User: The target is the flagellar protein FliT from Pantoea.

Target sequence: MKFNELLGWYEQLLSQSNTMIVQAKNGQWEALIESEMIYLQSVEVISSEQANNGYRSSSRKEIRSLLNKVLANEDELKNLLSSRMDEIRSQPYVAMQ

Starting nanobody: QVQLQESGGGLVQPGGSLRLSCAASGTIVRNTILGWYRQAPGKERELVASIHGDDYTQYAESVEGRFTISRDNVKNTLYLQMNSLKPEDTAMYYCRDLVTKSWGQGTQVTVSS

Computed backbone of the complex, before any changes:
């Protein structure tokens, strides 16, 4: 995979993670599950297609910046999911299960 | 198992158009990441275009604006519309499921006057 292609894949990964944040904030949990499936497929493809010599040293900064944003979104998503699970546990119906 | 069968290759003059098809079985084209690759004689196989389940597409710089990747979820088929073809586009074209790493057998495209 050439560097420009790899950069585009990381940009799409960020776009997918932004979509998941919106879905979580809007309570669109079924849509979120589908979005996560597509996201994980993108991660798998990037991991398996990445060429060792696809980067120049100056272009590593761009990948690192995108990864930092994706990781921040993953952390936010974890917090949103944790808050949702706490909300479910406090409902009388779920407590009886 | 995934099976991919390309068709639509052939001989065409510079400036012409071709539409490649890839019929898929054992996978659902909406549920995976699909790509078209090409290999010219003496060159490495290269990604030409890809499409994700969320319809995100990516193109090699050499084909952007001339080629369009698409899929038909009812026919379970991937397409590559190739316009403004150049002699440099001469290659064997392969369909690939990037998630399962499965390849088709290829279809030859030859652009020559």
């Amino acid at each position: 995979m050439k560097f420009n292609e790899l950069l585009g894949w990381y940009e799409q990964l960020l776009s997918q993670s932004n979509t998941m944040i919106v879905q979580a904030k809007n309570g669109q949990w079924e849509a979120l599950i589908e979005s996560e499936m597509i996201y994980l497929q993108s991660v798998e493809v990037i991991s398996s297609e990445q060429a060792n010599n696809g980067y120049r040293s100056s272009s590593r900064k761009e990948i690192r910046s995108l990864l930092n944003k994706v990781l921040a979104n993953e952390d936010e998503l974890k917090n949103l999911l944790s808050s949702r699970m706490d909300e479910i546990r406090s409902q009388p119906y779920v407590a009886m299960q | 198992q995934v099976q991919l069968q390309e068709s639509g290759g052939g001989l065409v003059q510079p400036g012409g158009s071709l539409r490649l098809s890839c019929a898929a079985s054992g996978t659902i084209v909406r549920n995976t990441i699909l790509g078209w690759y090409r290999q010219a004689p003496g060159k490495e196989r290269e990604l030409v275009a890809s499409i994700h389940g969320d319809d995100y597409t990516q193109y090699a710089e050499s084909v952007e604006g001339r080629f369009t990747i698409s899929r038909d979820n009812v026919k379970n088929t991937l397409y590559l519309q190739m316009n403004s073809l150049k002699p440099e586009d001469t290659a064997m074209y392969y369909c690939r499921d990037l998630v399962t790493k499965s390849w088709g057998q290829g279809t030859q495209v030859t652009v020559s006057s």

Advisor: All structures and binding changes here come from computational prediction, with nothing measured in the lab.

User: Numbering each chain sequentially, can the nanobody's H52N+Y56L variant out-bind the starting design?

Advisor: Yes, by a wide predicted margin, and it becomes the parent. In CDR2, position 52 moves from target W9 to I38. L56 gives up tyrosine's hydrogen bond to the target G8 backbone but lies against Q12 and Q16. Binder L47 and S50 now reach W9, so smaller side chains may allow a closer fit, even though binder D54 loses hydrogen bonds.

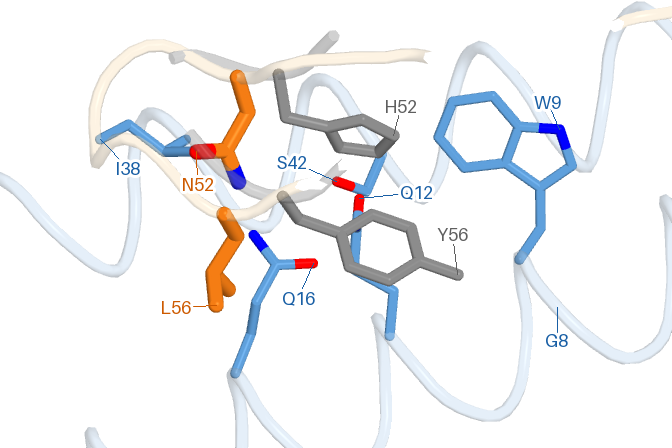
H52N+Y56L near target W9, Q12, Q16 and I38, with old side chains gray, new ones orange and target residues blue. Throughout, dashed lines are the polar contacts of just the one model drawn; the text counts only contacts that most of the models share.

User: Suppose T32S+V99L were introduced. What would happen to binding?

Advisor: Probably little change, so the parent stays. CDR1 position 32 still only grazes target Q41, and leucine at CDR3 position 99 meets Q41 as valine does. Binder K101 loses its salt bridge to target E44 without apparent cost.

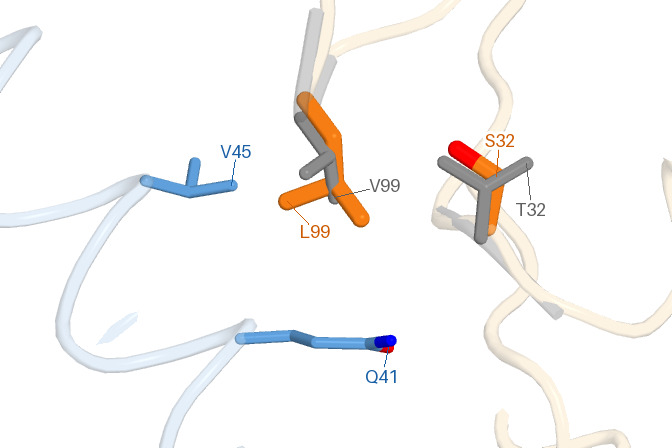
T32S+V99L beside target Q41 and V45.

User: Does I33F+L56I+L98F bring stronger binding?

Advisor: Yes, stronger binding is predicted, making this the parent. F33 keeps target W9 and S42 and adds V45, while F98 keeps W9 and V45 and adds E49. I56 retains only target Q12. The rings plausibly cover the hydrophobic W9/V45 patch more fully, though no substitution is isolated and binder S50, N52 and D54 also gain hydrogen bonds.

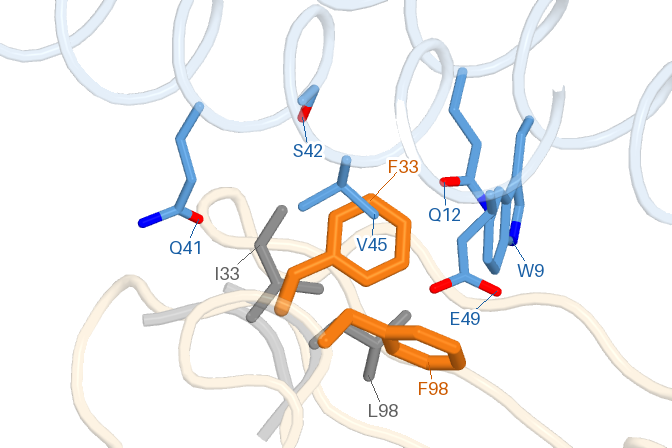
I33F and L98F around target W9, S42, V45 and E49.

User: Would T32H+S50F tighten or loosen the grip?

Advisor: Loosen it greatly, in the prediction. H32 remains marginal. F50 touches target W9 and Q12 but cannot make serine's hydrogen bond to W9, and binder Q58 loses its bond to the target E5 backbone. The ring may crowd this spot.

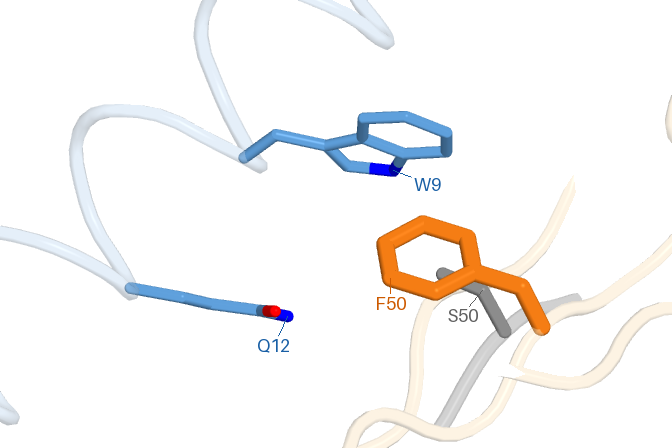
S50F beside target W9 and Q12.

User: I'm tempted to drop T32E+K101L from the panel. Would I miss a better binder?

Advisor: No, predicted binding declines sharply, and no reliable pose emerges. Leucine cannot keep K101's hydrogen bond to target S48, and the pair makes the binder more negative against an acidic surface. Either might contribute.

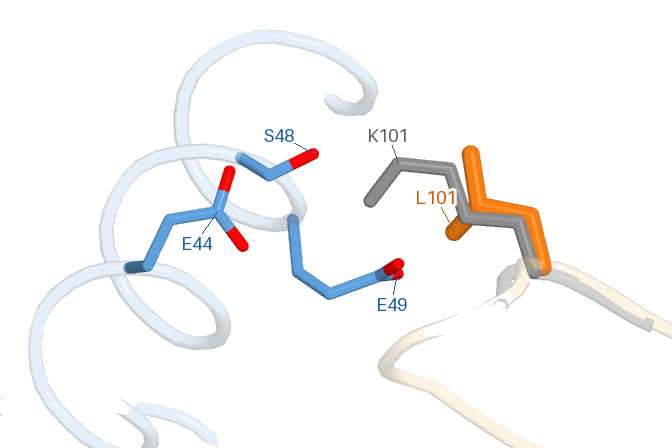
K101L laid onto the parent's pose, near target E44, S48 and E49.

User: Can F33V+D54V out-bind the parent?

Advisor: No, it is predicted to fall far short. V33 keeps target W9 and V45 but loses S42 and the backbone hydrogen bond to Q41. V54 touches target Q16 and I38 without aspartate's hydrogen bond to Q16. Binder S50 and N52 lose hydrogen bonds too, suggesting a looser fit overall.

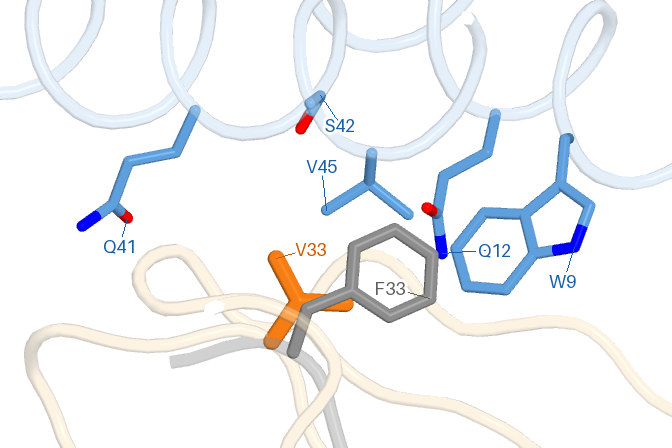
F33V among target W9, Q41, S42 and V45.

User: What would happen with S50Y+I56L?

Advisor: Binding would probably weaken greatly. L56 meets target Q12 as isoleucine does, while Y50 contacts W9 and Q12 but loses the hydrogen bond to W9. The echo of S50F suggests that rings fit poorly here.

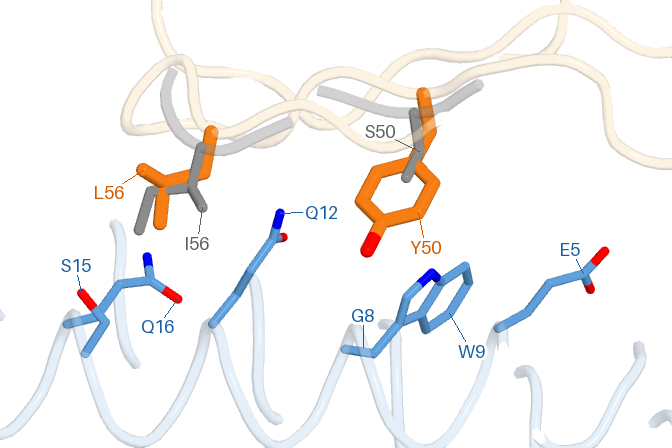
S50Y+I56L near target W9, Q12 and Q16.

User: Does I56L+Q58L strengthen binding?

Advisor: Yes, modelled binding improves, and this becomes the parent. L56 regains target Q16. L58 gives up glutamine's hydrogen bond to the target E5 backbone, keeps touching E5 and G8, and adds W9, whose ring suits a nonpolar neighbor. Binder T57 gains a backbone hydrogen bond to target Q12. Since I56L also appears in the previous round, S50Y looks the likelier cause of that decline.

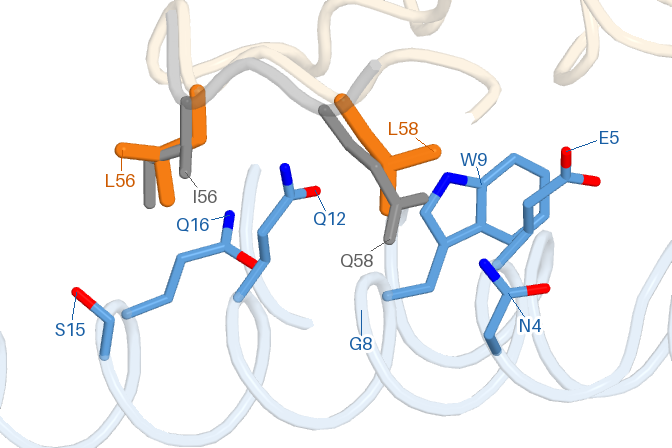
I56L+Q58L along target E5, G8, W9, Q12 and Q16.

User: Would R30S+F33G tighten or loosen the hold?

Advisor: Loosen it severely, by prediction, leaving no dependable pose. Serine cannot form R30's salt bridge to target E34, and glycine removes the ring covering W9, S42 and V45.

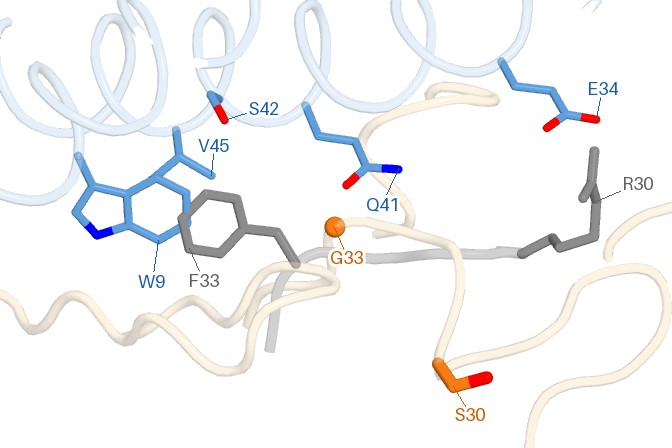
R30S+F33G with target W9, E34, S42 and V45.

User: Would skipping F33W+R96D+F98G mean missing a better binder?

Advisor: No, expected binding is far weaker, and the placement is uncertain. Aspartate puts a like charge where R96 pairs with target E49, glycine strips a ring from W9 and V45, and tryptophan may be oversized. Their effects cannot be separated.

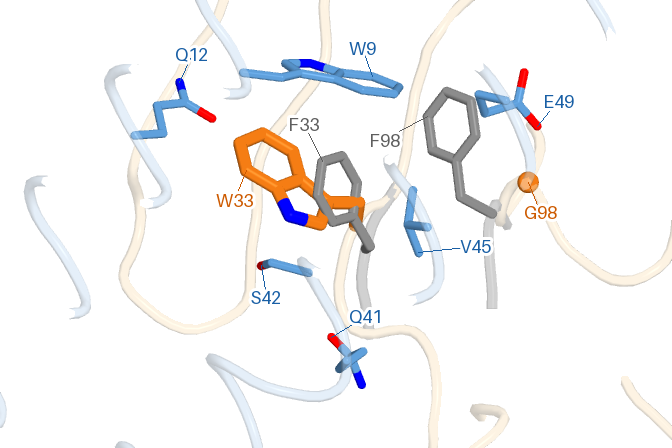
F33W and F98G laid onto the parent's pose, near target W9, V45 and E49.

User: Can S50R+L56A+T57S beat the parent?

Advisor: No, it falls far short in the prediction, without a trustworthy pose. Arginine may be too large for serine's place by target W9, and alanine has little of leucine's reach toward Q12 and Q16. Position 57 bonds through its backbone, so its role is unclear.

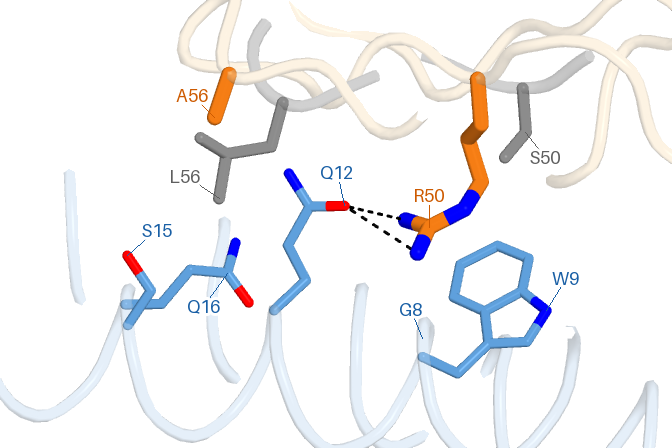
S50R and L56A near target W9, Q12 and Q16.

User: Suppose we introduce N52H+V99T. What follows?

Advisor: Binding would probably weaken. H52 keeps asparagine's hydrogen bond to target Q16 and adds Q12, and T99 still meets Q41. However, binder D54 loses target Q16 and I38, and binder N31 loses its backbone bond to Q41. Histidine may displace its neighbors.

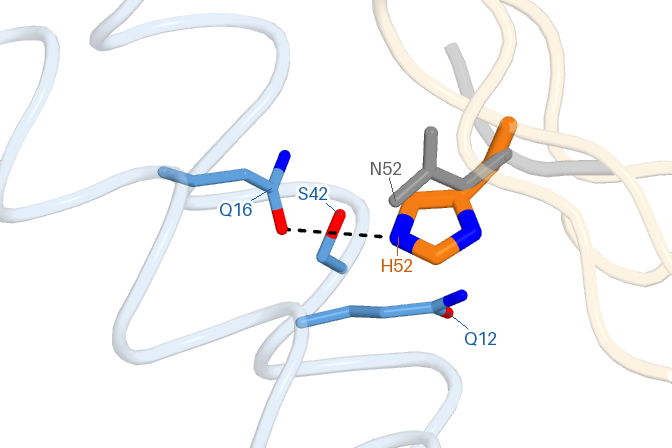
N52H near target Q12, Q16 and S42.

User: Does R30E+S50N give stronger binding?

Advisor: No, computed binding weakens. E30 loses the salt bridge to target E34 and finds no lasting partner, as fits like charges. N50 only brushes target W9 and Q12, with no hydrogen bond, and binder L58 slips off W9.

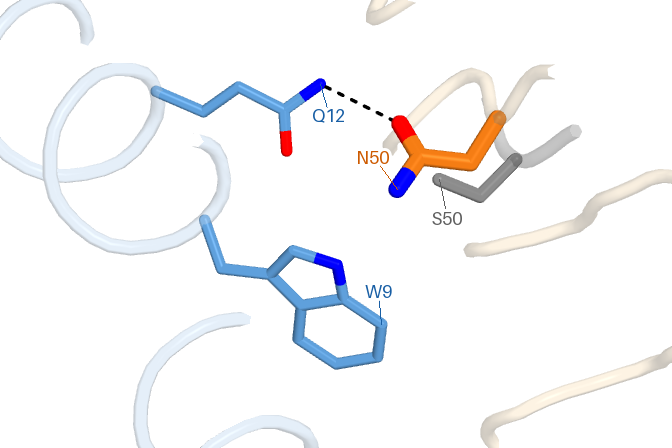
S50N beside target W9 and Q12.

User: Would F33L+S50N tighten or loosen the grip?

Advisor: Loosen it greatly, and the predicted pose shifts. Both positions leave target W9: L33 goes to target I46 and S47, and N50 hydrogen-bonds to Y10. The previous round also has S50N and suffers less, which hints that F33 helps fix the orientation.

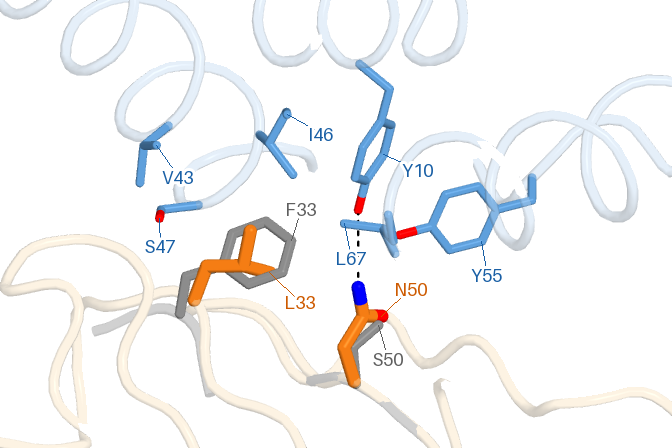
F33L+S50N near target Y10, I46 and S47, with the parent laid onto the new pose.

User: If I leave out F33N+T57S, do I miss a better binder?

Advisor: No, predicted binding drops steeply, with no credible pose. Small, polar asparagine seems a poor substitute for a ring against target W9 and V45. Serine could in principle keep T57's backbone bond to Q12, but may still contribute.

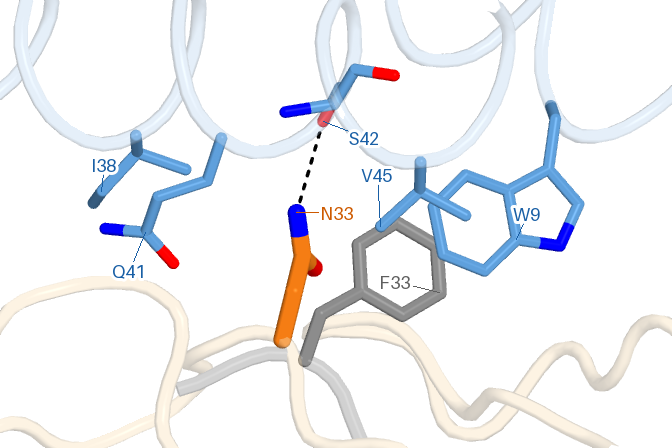
F33N among target W9, S42 and V45.

User: Can D54M+L56V outdo the parent?

Advisor: No, it is expected to fall short. M54 touches target Q16 and I38 but loses the hydrogen bond to Q16, and the shorter V56 reaches only Q12. Both loosen the hold on Q16, which may explain the decline.

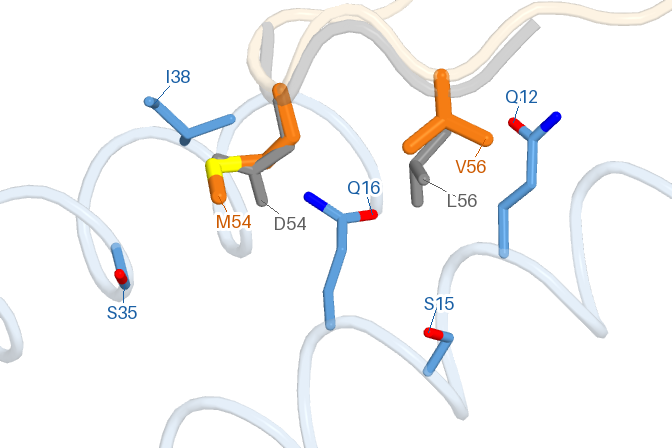
D54M+L56V near target Q12, Q16 and I38.

User: What would N52A+T57S do to binding?

Advisor: Probably weaken it greatly. A52 loses the hydrogen bond to target Q16 and merely skims I38 and S42, while binder D54 loses Q16 and I38. S57 keeps the backbone bond to target Q12. The contacts point to N52A, though every variant with T57S fares badly.

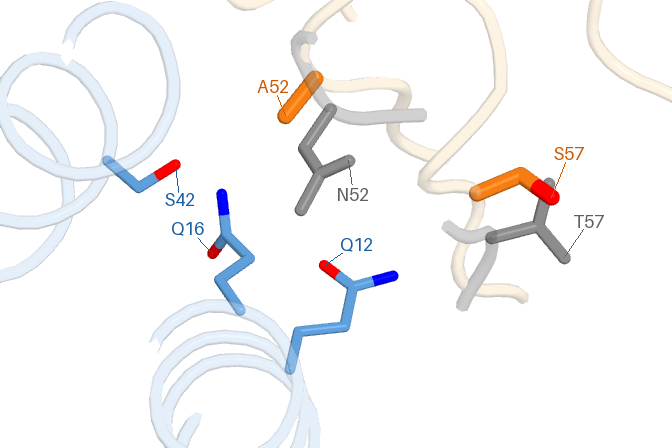
N52A+T57S near target Q12, Q16 and S42.

User: Does R96K+F98R bring stronger binding?

Advisor: No, modelled binding is far weaker, and no pose is reliable. Lysine keeps the charge that pairs with target E49, though with less reach. Arginine replaces a ring with a charge beside target W9 and V45, plausibly the greater disruption.

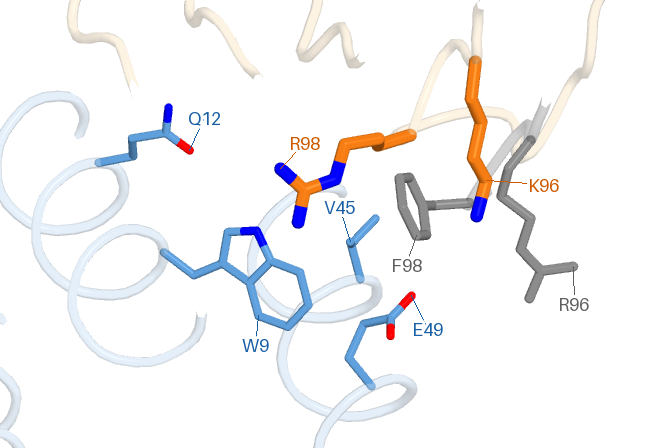
R96K+F98R near target W9, V45 and E49.

User: Which design is best overall?

Advisor: The parent from round eight, carrying I33F+H52N+Y56L+Q58L+L98F. It has a confidently modelled interface and is predicted to bind far better than the start.

Final sequence: QVQLQESGGGLVQPGGSLRLSCAASGTIVRNTFLGWYRQAPGKERELVASINGDDLTLYAESVEGRFTISRDNVKNTLYLQMNSLKPEDTAMYYCRDFVTKSWGQGTQVTVSS

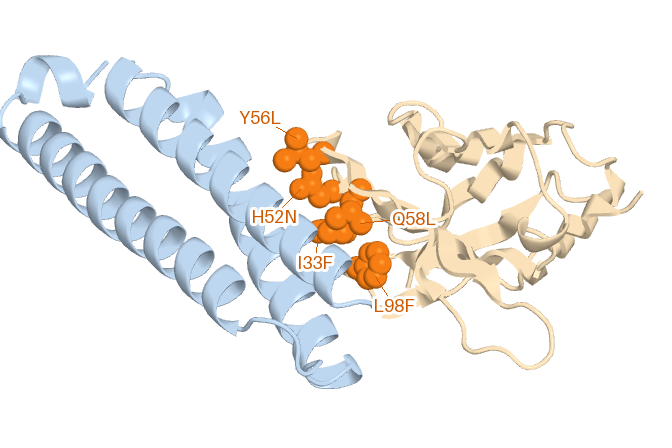
The final complex, with the target pale blue, the binder pale orange and changed side chains as orange spheres.

User: What does this target want from a binder?

Advisor: The predictions favor nonpolar cover for its helical W9/V45 patch: phenylalanine at binder positions 33 and 98, with leucine at 58 alongside W9. In CDR2 they favor small S50 hydrogen-bonding to target W9, polar N52 and D54 bonding to Q16, and L56 spanning Q12 and Q16, with T57 retained. At the edges, binder R30 and R96 pair with target E34 and E49.

They disfavor larger residues at 50, replacing either phenylalanine, shortening L56, losing the hydrogen bonds to Q16, and placing acids opposite the target's glutamates. Positions 32 and 99 appear to tolerate the conservative T32S+V99L. Every round combines substitutions, so each single-position preference remains an inference.